# Antibody Fv design review: a Helicobacter WXG100 protein

The target was a WXG100 family type VII secretion target from Helicobacter.

Target sequence (residues cited without a prefix): MAQAVINPDETEDFTNHLQRFMDDLNDMVNDLNTHFRTLGETWADPKYLEFEEVLKDLEAFLKRFDAEATEQVRWLRRKIQEAREYLGR

Starting Fv (heavy chain H: and light chain L:, each numbered sequentially): VH: QVQLVQSGAEVKKPGASVKVSCKASGYSFTSYYIHWVRQAPGQGLEWMGWIDPDDGDTNYAQKVQGRVTMTADTSTSTAYMDLRSLRSDDTAVYYCARSRLWTALEVWGQGTTVTVSS VL: DIVMTQTPLSLSVTPGQPASISCKSSQSLVDDEGDTDFYWYLQKPGQPPQLLIYEVSFRASGVPDRFSGSGSGTDFTLKISRVEAEDVGIYYCMQSVQTPHTFGQGTKVEIK

Computed backbone of the complex, before any changes:
Amino acid sequence: MAQAVINPDETEDFTNHLQRFMDDLNDMVNDLNTHFRTLGETWADPKYLEFEEVLKDLEAFLKRFDAEATEQVRWLRRKIQEAREYLGR
Amino acid sequence: QVQLVQSGAEVKKPGASVKVSCKASGYSFTSYYIHWVRQAPGQGLEWMGWIDPDDGDTNYAQKVQGRVTMTADTSTSTAYMDLRSLRSDDTAVYYCARSRLWTALEVWGQGTTVTVSS
Amino acid sequence: DIVMTQTPLSLSVTPGQPASISCKSSQSLVDDEGDTDFYWYLQKPGQPPQLLIYEVSFRASGVPDRFSGSGSGTDFTLKISRVEAEDVGIYYCMQSVQTPHTFGQGTKVEIK
């Protein structure tokens, strides 16, 4: 008996959602960084530098997440294609 | 809005250099690769290389290796492509484009025309 | 270098009729992870290229469902089920499985 075949339409819906989530997350981080840089034009306080480090750590983490999620999206797309070929779609 | 805006047209003589800029906006500049692709008049697309703005790592097409330098300035969110020892067959429109990893070229700049005339 | 060969190089289509473009690679575009690193781009007149299809068969955001991609290994096809005036331009296939990334020669699509 064959293993369960993924539902390609449901899987594609999730894949598209994940892609949109990653895009939105990058947009939100960019927006935060833009406002933070504006704040830094007039704020002379060691706390600014401390928080700048926190934001850099967040960006590094999010870059790793984006790379891993992109690999998952590519893997899912491969499974969708295989399922559609198997199902004749 | 995610955008890549490139510097203006250049006219150069053979042997000179050109430096094309590509200013990114609307996204986290260090999270994506920047590729450079050129298109000679009436011809197809030719990939020149990519840069990772996060660490400055690059990969150049062998055809332009030794003549090209790609750099990124994260403080201005701007990528640069410097092409040296120009020849007439370097006449082309030069595009920048961004990707996640080295995959699809998802967003493209408007192109920069470089004309090399003897 | 991986050579990408498109056929036809030029295509004249009556509006509302289907079109089909072939792209063949000189070697497999399946990478070590098992992904197929193959893409389609459209360059409309006077514009930069734009991404149409990711990874063989997945439409980029905003691309109408009349565009479909298929293929595997070395043989790939882009189909337009009903060509519209806005589809005019030059279609390029591309591989990113190895550097240098390479494009096909392009297929110019025009309306009769």

Every structure and every effect on binding described here came from computation, not from experiment.

## Mutant 1

Taken together, H:Thr103Trp and L:Asp31Glu were predicted to disfavor binding. The swaps put a bulky indole in CDR-H3 and lengthened an acidic side chain in CDR-L1. Neither this mutant nor the starting Fv could be placed reliably on the target, so no contact explained the decline. The starting Fv remained the working design.

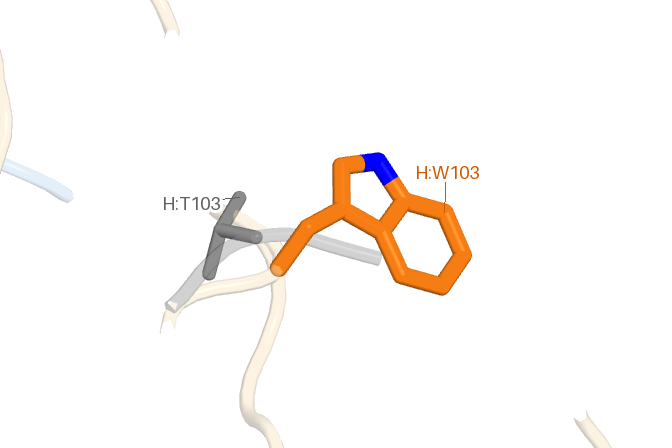
H:Thr103Trp, with the old binder laid onto the new pose, the old side chain gray and the new one orange; target residues, blue in close-ups, were too distant to draw. Throughout, dashed lines are the polar contacts of just the one model drawn; the description keeps to bonds found in a majority of the models.

## Mutant 2

The computed annotation for H:Tyr27Ile with L:Gly34Ala was affinity-neutral. An aromatic ring in CDR-H1 became a branched aliphatic group, and a CDR-L1 glycine gained a methyl. The binding mode stayed unresolved, and neither swap was kept.

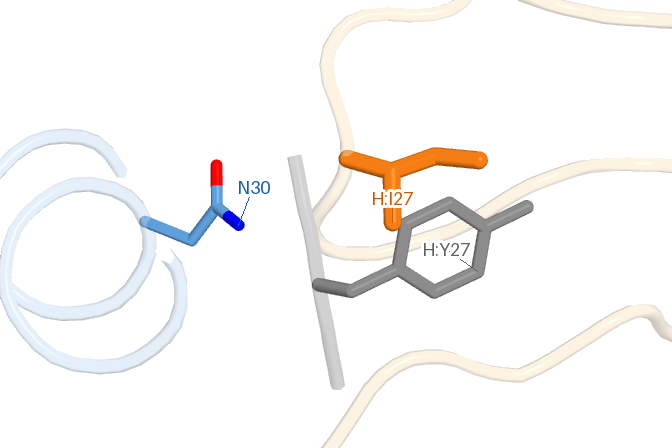
H:Tyr27Ile beside target Asn30.

## Mutant 3

After H:Ser28Thr and L:Glu33Asp, the modelled interface was plausibly as stable as before. Both swaps were conservative, preserving a hydroxyl in CDR-H1 and a negative charge in CDR-L1. No dependable pose emerged, and the working design was unchanged.

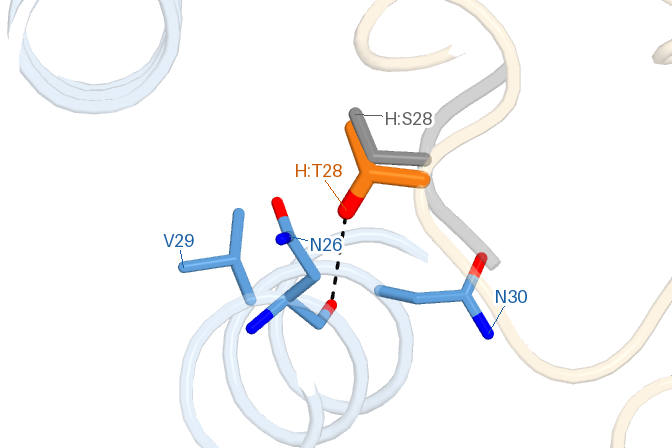
H:Ser28Thr with target Asn26, Val29 and Asn30.

## Mutant 4

As a pair, H:Tyr32Phe and L:Asp35Phe appeared binding-neutral in the prediction. This mutant did settle into a defined position, with H:Phe32 of CDR-H1 against target Asn26 and L:Phe35 of CDR-L1 against Arg74, Trp75 and Arg78. An aromatic ring can lie well along arginine and tryptophan side chains, but these contacts brought no clear advantage, and the pair was set aside.

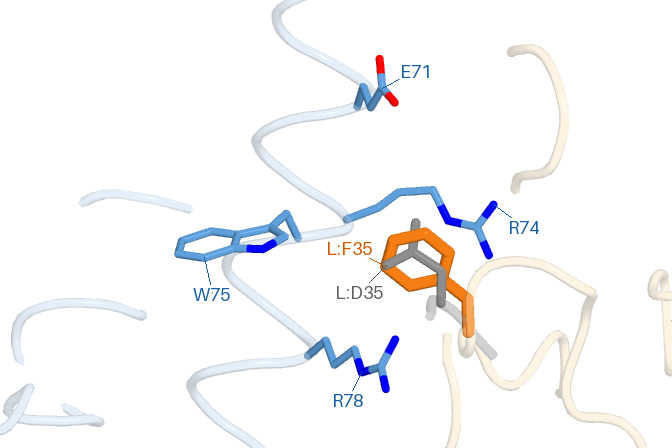
L:Asp35Phe with target Glu71, Arg74, Trp75 and Arg78.

## Mutant 5

The prediction for H:Ser28Asp, H:Arg100Thr and L:Gly34Asn was affinity-reducing. The heavy chain gained an acid in CDR-H1 and lost a base in CDR-H3, while CDR-L1 gave up a flexible glycine. Without a trustworthy pose before or after, the loss could not be traced to any one swap. None was kept.

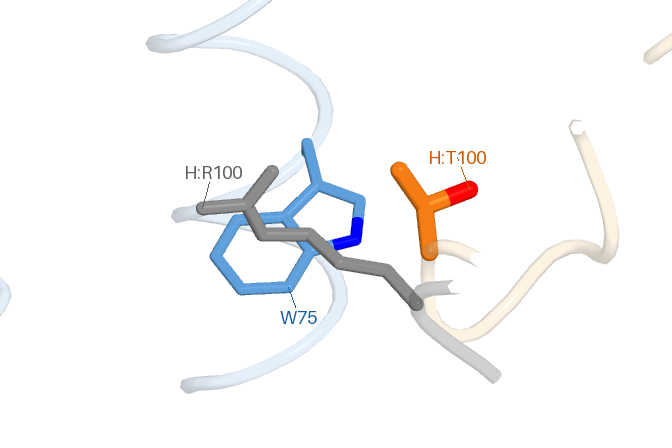
H:Arg100Thr near target Trp75, with the old binder laid onto the new pose.

## Mutant 6

With H:Ser28Gln and L:Asp35Glu, the interface was predicted to be about as stable as before. Unlike the working design, the mutant had interpretable contacts: H:Gln28 rested on target Asn26, and L:Glu35 lay against Arg74 and Arg78, forming a salt bridge with the latter. Despite that charge pairing, the mutant did not displace the starting Fv.

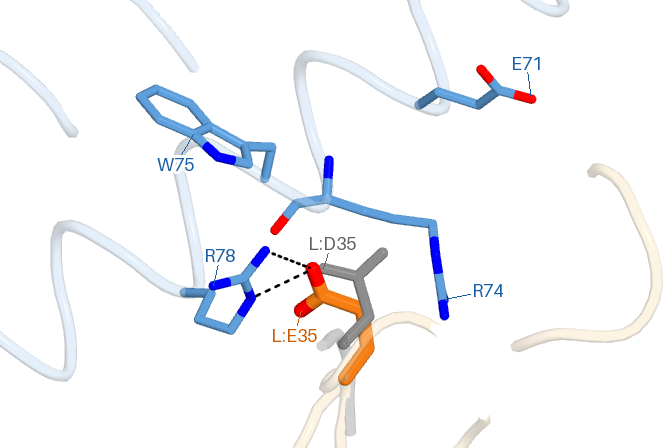
L:Asp35Glu with target Glu71, Arg74, Trp75 and Arg78.

## Mutant 7

Taken together, H:Arg100Gln and L:Phe58Glu appeared to disfavor binding in the model. The first swap removed a positive charge from CDR-H3, and the second replaced a CDR-L2 ring with a carboxylate. Placement on the target was too uncertain to separate their effects, and both were dropped.

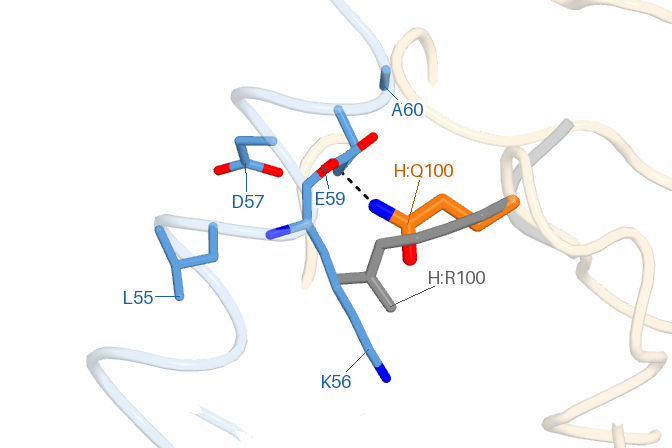
H:Arg100Gln near target Lys56, Asp57 and Glu59, with the old binder laid onto the new pose.

## Mutant 8

The set H:Ser28Thr, H:Ser31Arg and H:Arg100Ile was computed to be affinity-reducing and was discarded. Again there were no reliable contacts to read. However, threonine, glutamine and isoleucine at H:100 had each now appeared in a poorer mutant, which suggested that the arginine mattered. A new arginine in CDR-H1 did not appear to substitute for it.

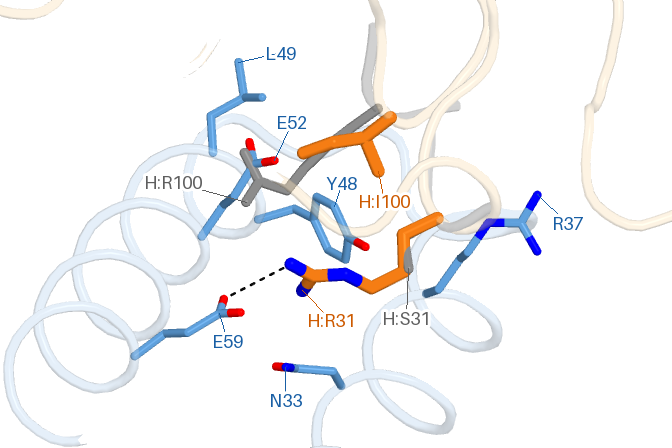
H:Arg100Ile and H:Ser31Arg near target Asn33, Arg37, Tyr48, Leu49, Glu52 and Glu59, with the old binder laid onto the new pose.

## Mutant 9

After H:Leu101Lys and L:Glu33Lys, predicted interface stability was about the same. Lysine replaced a hydrophobic residue in CDR-H3 and reversed a charge in CDR-L1. This sizeable shift toward positive charge left the pose undetermined, and the starting Fv stayed the working design.

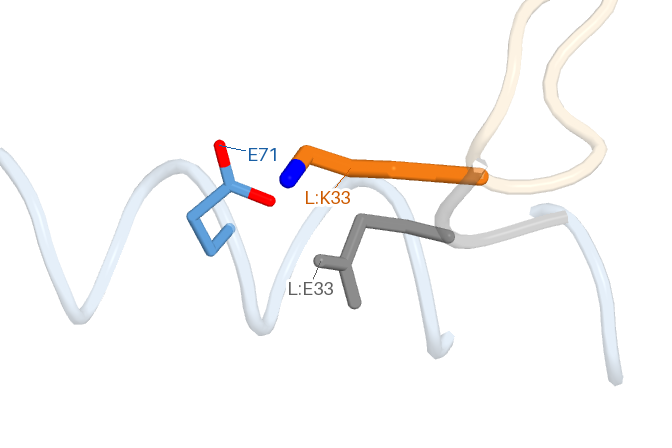
L:Glu33Lys beside target Glu71.

## Mutant 10

Together, H:Ser31Val and L:Asp35Asn were predicted to favor binding strongly, and the mutant became the working design. Where its parent had no settled position, it placed H:Val31 of CDR-H1 against target Leu62, Lys63 and Asp66. In CDR-L1, L:Asn35 lay against Arg74 and hydrogen-bonded to Arg78.

Valine plausibly offered a compact nonpolar surface to the leucine and the aliphatic stem of the lysine. Asparagine kept the size of aspartate, but its side chain could donate hydrogen bonds as well as accept them. Because the swaps came together, neither could take the credit alone.

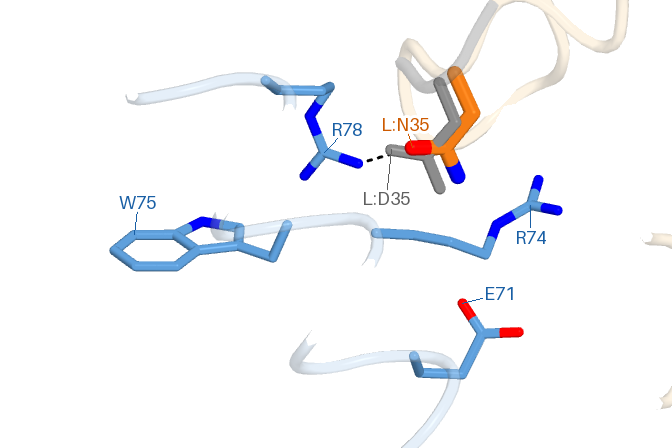
L:Asp35Asn with target Glu71, Arg74, Trp75 and Arg78.

## Mutant 11

The computed annotation for H:Trp102Asn, L:Glu33Asn and L:Asn35Arg was strongly affinity-reducing. The mutant lost its defined pose and was rejected. In the working design, H:Trp102 had made no persistent target contact, L:Glu33 had sat near the like-charged Glu71, and L:Asn35 had engaged Arg74 and Arg78.

Any relief from neutralizing L:Glu33 was apparently outweighed. An arginine at L:35 may have been repelled by the target's arginines, or the tryptophan may have been supporting the shape of CDR-H3.

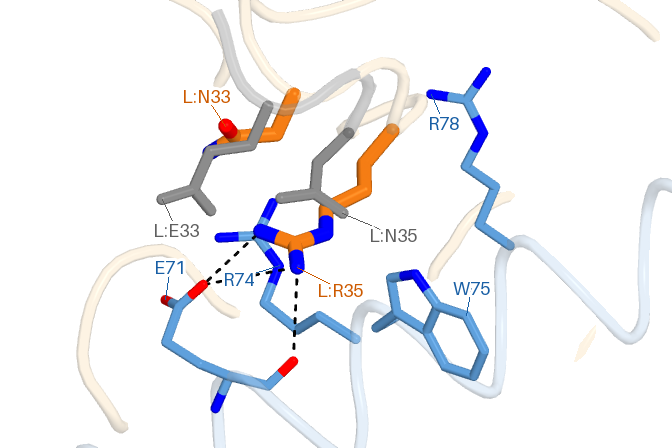
L:Asn35Arg and L:Glu33Asn with target Glu71, Arg74, Trp75 and Arg78.

## Mutant 12

After L:Gly34Leu and L:Phe58Tyr, the modelled interface was plausibly far less stable. Beforehand, L:Gly34 had just grazed target Arg78, while L:Phe58 had nestled against Arg77, Ile80 and Gln81. The mutant could no longer be positioned with confidence. Leucine may have crowded or strained CDR-L1, or the added hydroxyl may have fitted poorly where the phenyl ring had sat. Neither swap was kept.

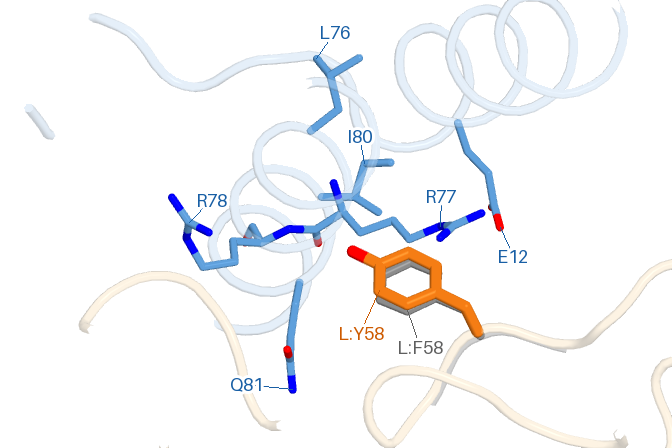
L:Phe58Tyr near target Glu12, Arg77, Ile80 and Gln81, with the mutant laid onto the earlier design's pose.

## Mutant 13

As a pair, H:Tyr27Leu and L:Asn35Glu were predicted to disfavor binding and were not carried forward. H:Tyr27 had only brushed target Asn26 and Asn30, and leucine kept just the faint Asn30 contact. L:Glu35 packed against Arg74 and Arg78, replaced the hydrogen bond to Arg78 with a salt bridge, and hydrogen-bonded to the Trp75 backbone.

Elsewhere, the H:Ser28 backbone gained a hydrogen bond to Asn30, but H:Val31 lost its packing against Leu62. That nonpolar contact may have been worth more than the new polar ones, which carry a cost in shedding water.

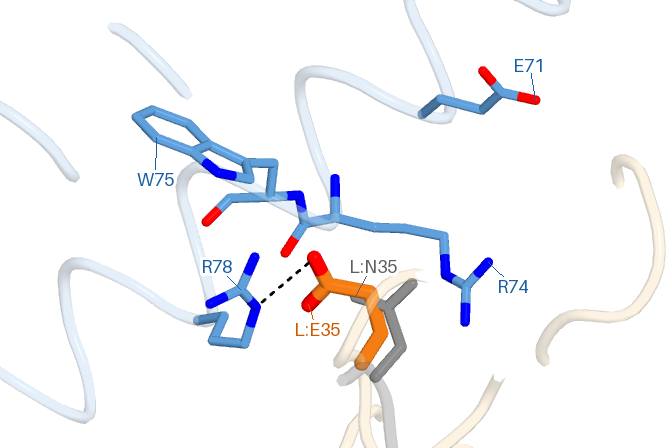
L:Asn35Glu with target Glu71, Arg74, Trp75 and Arg78.

## Mutant 14

The prediction for H:Ser28Val with L:Asp31Asn was affinity-enhancing, and both swaps entered the working design. H:Ser28 had only skimmed target Asn26, Val29, Asn30, Glu59 and Leu62. Valine packed against all of them and made a backbone hydrogen bond to Asn26, so its branched side chain seemed to fill a space between the helices.

L:Asn31 gave up the aspartate's salt bridge to Arg74 and kept only a glancing contact. Meanwhile, H:Tyr32 gained packing and a hydrogen bond with Asp66, L:Asn35 bonded to the Arg74 backbone, and H:Arg100 came off Met22. Better packing at H:28 was an attractive explanation, although no mutant isolated it.

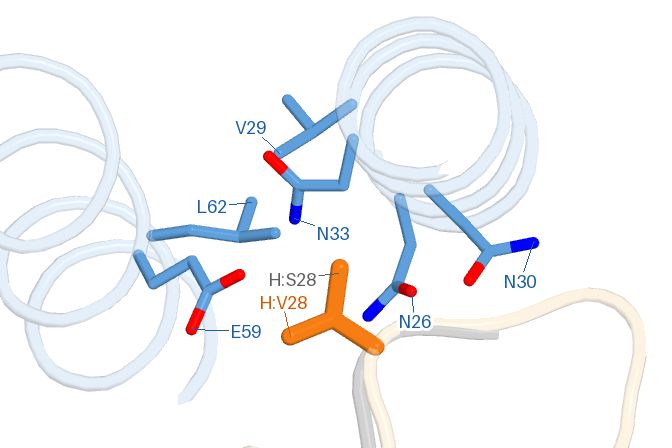
H:Ser28Val with target Asn26, Val29, Asn30, Asn33, Glu59 and Leu62.

## Mutant 15

After H:Tyr32Leu, H:Leu101Lys and L:His101Tyr, the computed interface was plausibly more stable, and this mutant became the working design. The swapped residues' own contacts did not explain the gain. H:Leu32 lost the tyrosine's hydrogen bond to target Asp66 and scarcely reached Asn26 or Asp66. H:Lys101 traded packing against Thr70 and Glu71 for light contact with Ala67 and Thr70. Position L:101, in CDR-L3, made no lasting contact either way.

The benefit may have been indirect, through an adjustment of CDR-H3. H:Arg100 regained Met22, and the H:Trp102 backbone formed a hydrogen bond to Arg74, although H:Thr103 stopped packing against that arginine.

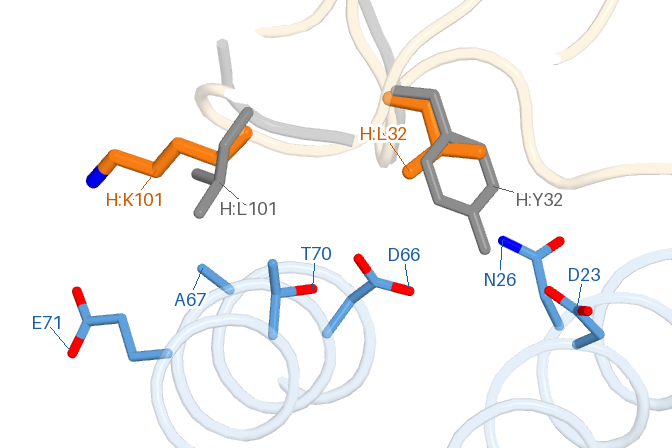
H:Tyr32Leu and H:Leu101Lys with target Asp23, Asn26, Asp66, Ala67, Thr70 and Glu71.

## Mutant 16

Taken together, H:Val31Leu and L:Asn35Glu appeared to disfavor binding in the model and were dropped. H:Leu31 still lay against target Leu62 and Lys63 and added a backbone hydrogen bond to Lys63. However, it no longer packed against Asp66, and nearby H:Val28 lost Leu62. L:Glu35 stayed on Arg74, exchanging the hydrogen bond to its backbone for a salt bridge.

As in mutant 13, a new salt bridge at L:35 coincided with poorer packing around Leu62. Either the longer leucine or the glutamate could have shifted the fit.

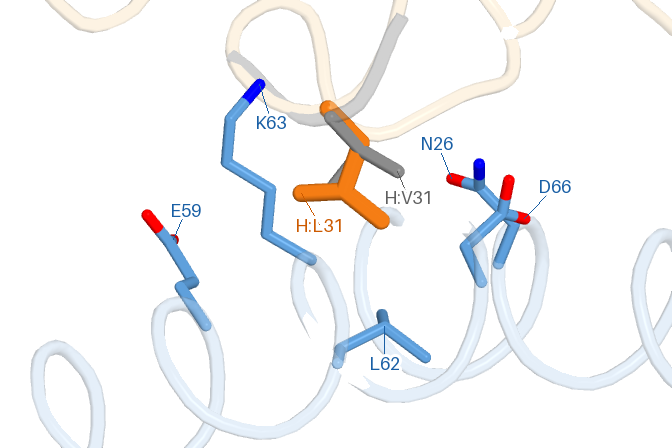
H:Val31Leu with target Asn26, Glu59, Leu62, Lys63 and Asp66.

## Mutant 17

The set L:Gly34Ala, L:Tyr54His and L:Ser57Gly was computed to be affinity-neutral. L:Ala34 grazed target Arg78 as glycine had, and histidine at framework position L:54 preserved both the packing and the hydrogen bond with Arg77. L:Gly57 lost serine's faint contact with Gln81, which also lost its hydrogen bond with the L:Glu55 backbone and its packing with L:Phe58. The Gln81 contacts therefore seemed dispensable in this setting. The working design was retained.

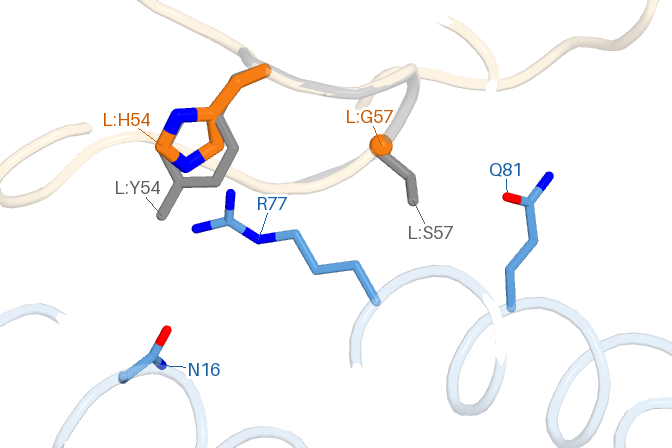
L:Tyr54His and L:Ser57Gly with target Asn16, Arg77 and Gln81.

## Mutant 18

After H:Val31Ile and H:Arg100Lys, the interface was predicted to be far less stable, and neither swap was kept. H:Ile31 contacted target Leu62, Lys63 and Asp66, as valine had. H:Lys100 kept the salt bridge to Asp66 and leaned on Thr70, but lost arginine's salt bridge to Asp23 and its packing against Met22. The H:Trp102 backbone also released Arg74, while H:Asp54 gained a salt bridge to Lys63.

Arginine's broad guanidinium group probably spanned Asp23 and Asp66 in a way that lysine's amine could not. That reading fitted the earlier losses with swaps at H:100, although a cost from isoleucine could not be excluded.

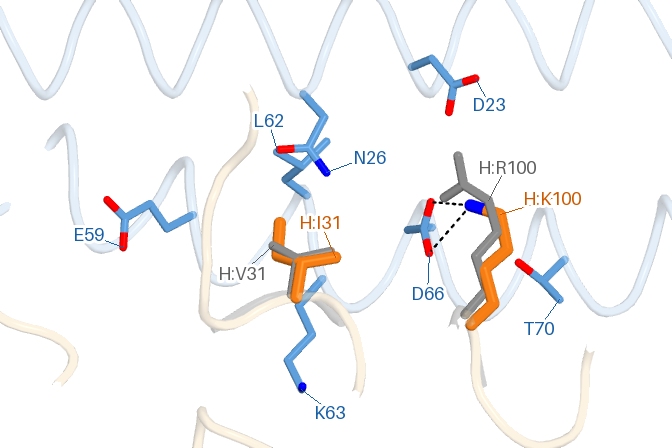
H:Val31Ile and H:Arg100Lys with target Asp23, Leu62, Lys63, Asp66 and Thr70.

## The best design and what the target wants

Mutant 15 was the best design overall, with a confidently modelled interface and far better predicted binding than the start. It carried H:Ser28Val, H:Ser31Val, H:Tyr32Leu, H:Leu101Lys, L:Asp31Asn, L:Asp35Asn and L:His101Tyr.

Final Fv: VH: QVQLVQSGAEVKKPGASVKVSCKASGYVFTVLYIHWVRQAPGQGLEWMGWIDPDDGDTNYAQKVQGRVTMTADTSTSTAYMDLRSLRSDDTAVYYCARSRKWTALEVWGQGTTVTVSS VL: DIVMTQTPLSLSVTPGQPASISCKSSQSLVNDEGNTDFYWYLQKPGQPPQLLIYEVSFRASGVPDRFSGSGSGTDFTLKISRVEAEDVGIYYCMQSVQTPYTFGQGTKVEIK

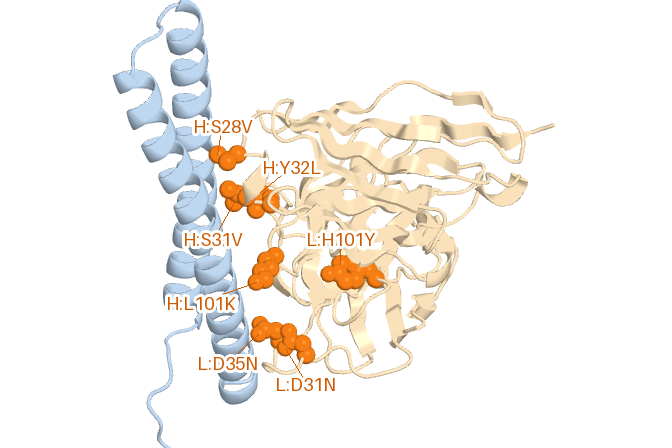
The whole final complex, with the target pale blue, the binder pale orange and the side chains that differ from the start as orange spheres.

On the heavy chain, the predictions favored compact nonpolar side chains around target Leu62, with valine at both H:28 and H:31. They also favored arginine at H:100, lying against Met22 and linking Asp23 to Asp66. Target Lys63 was held by a salt bridge from H:Asp52, packing from H:Asp54 and a hydrogen bond from the H:Thr30 backbone, although these positions were never varied.

On the light chain, the favored design met the target's arginine-rich stretch with amide, acidic and aromatic groups. Target Arg74 took a neutral L:Asn35 at its backbone, a salt bridge from L:Asp37 and, from the other chain, a hydrogen bond from the H:Trp102 backbone. The L:Glu33 backbone engaged Arg78. Arg77 paired with L:Glu55 and a hydrogen-bonding ring at L:54, either tyrosine or histidine, while L:Phe58 covered Glu12, Arg77, Ile80 and Gln81.

The predictions argued against replacing H:Arg100, even with lysine, enlarging H:Val31, or exchanging L:Asn35 for a charged residue. They also disfavored combining bulk at L:34 with tyrosine at L:58. Because every mutant combined swaps, these preferences remained inferences, but added salt bridges repeatedly failed to improve predicted binding when existing packing was lost.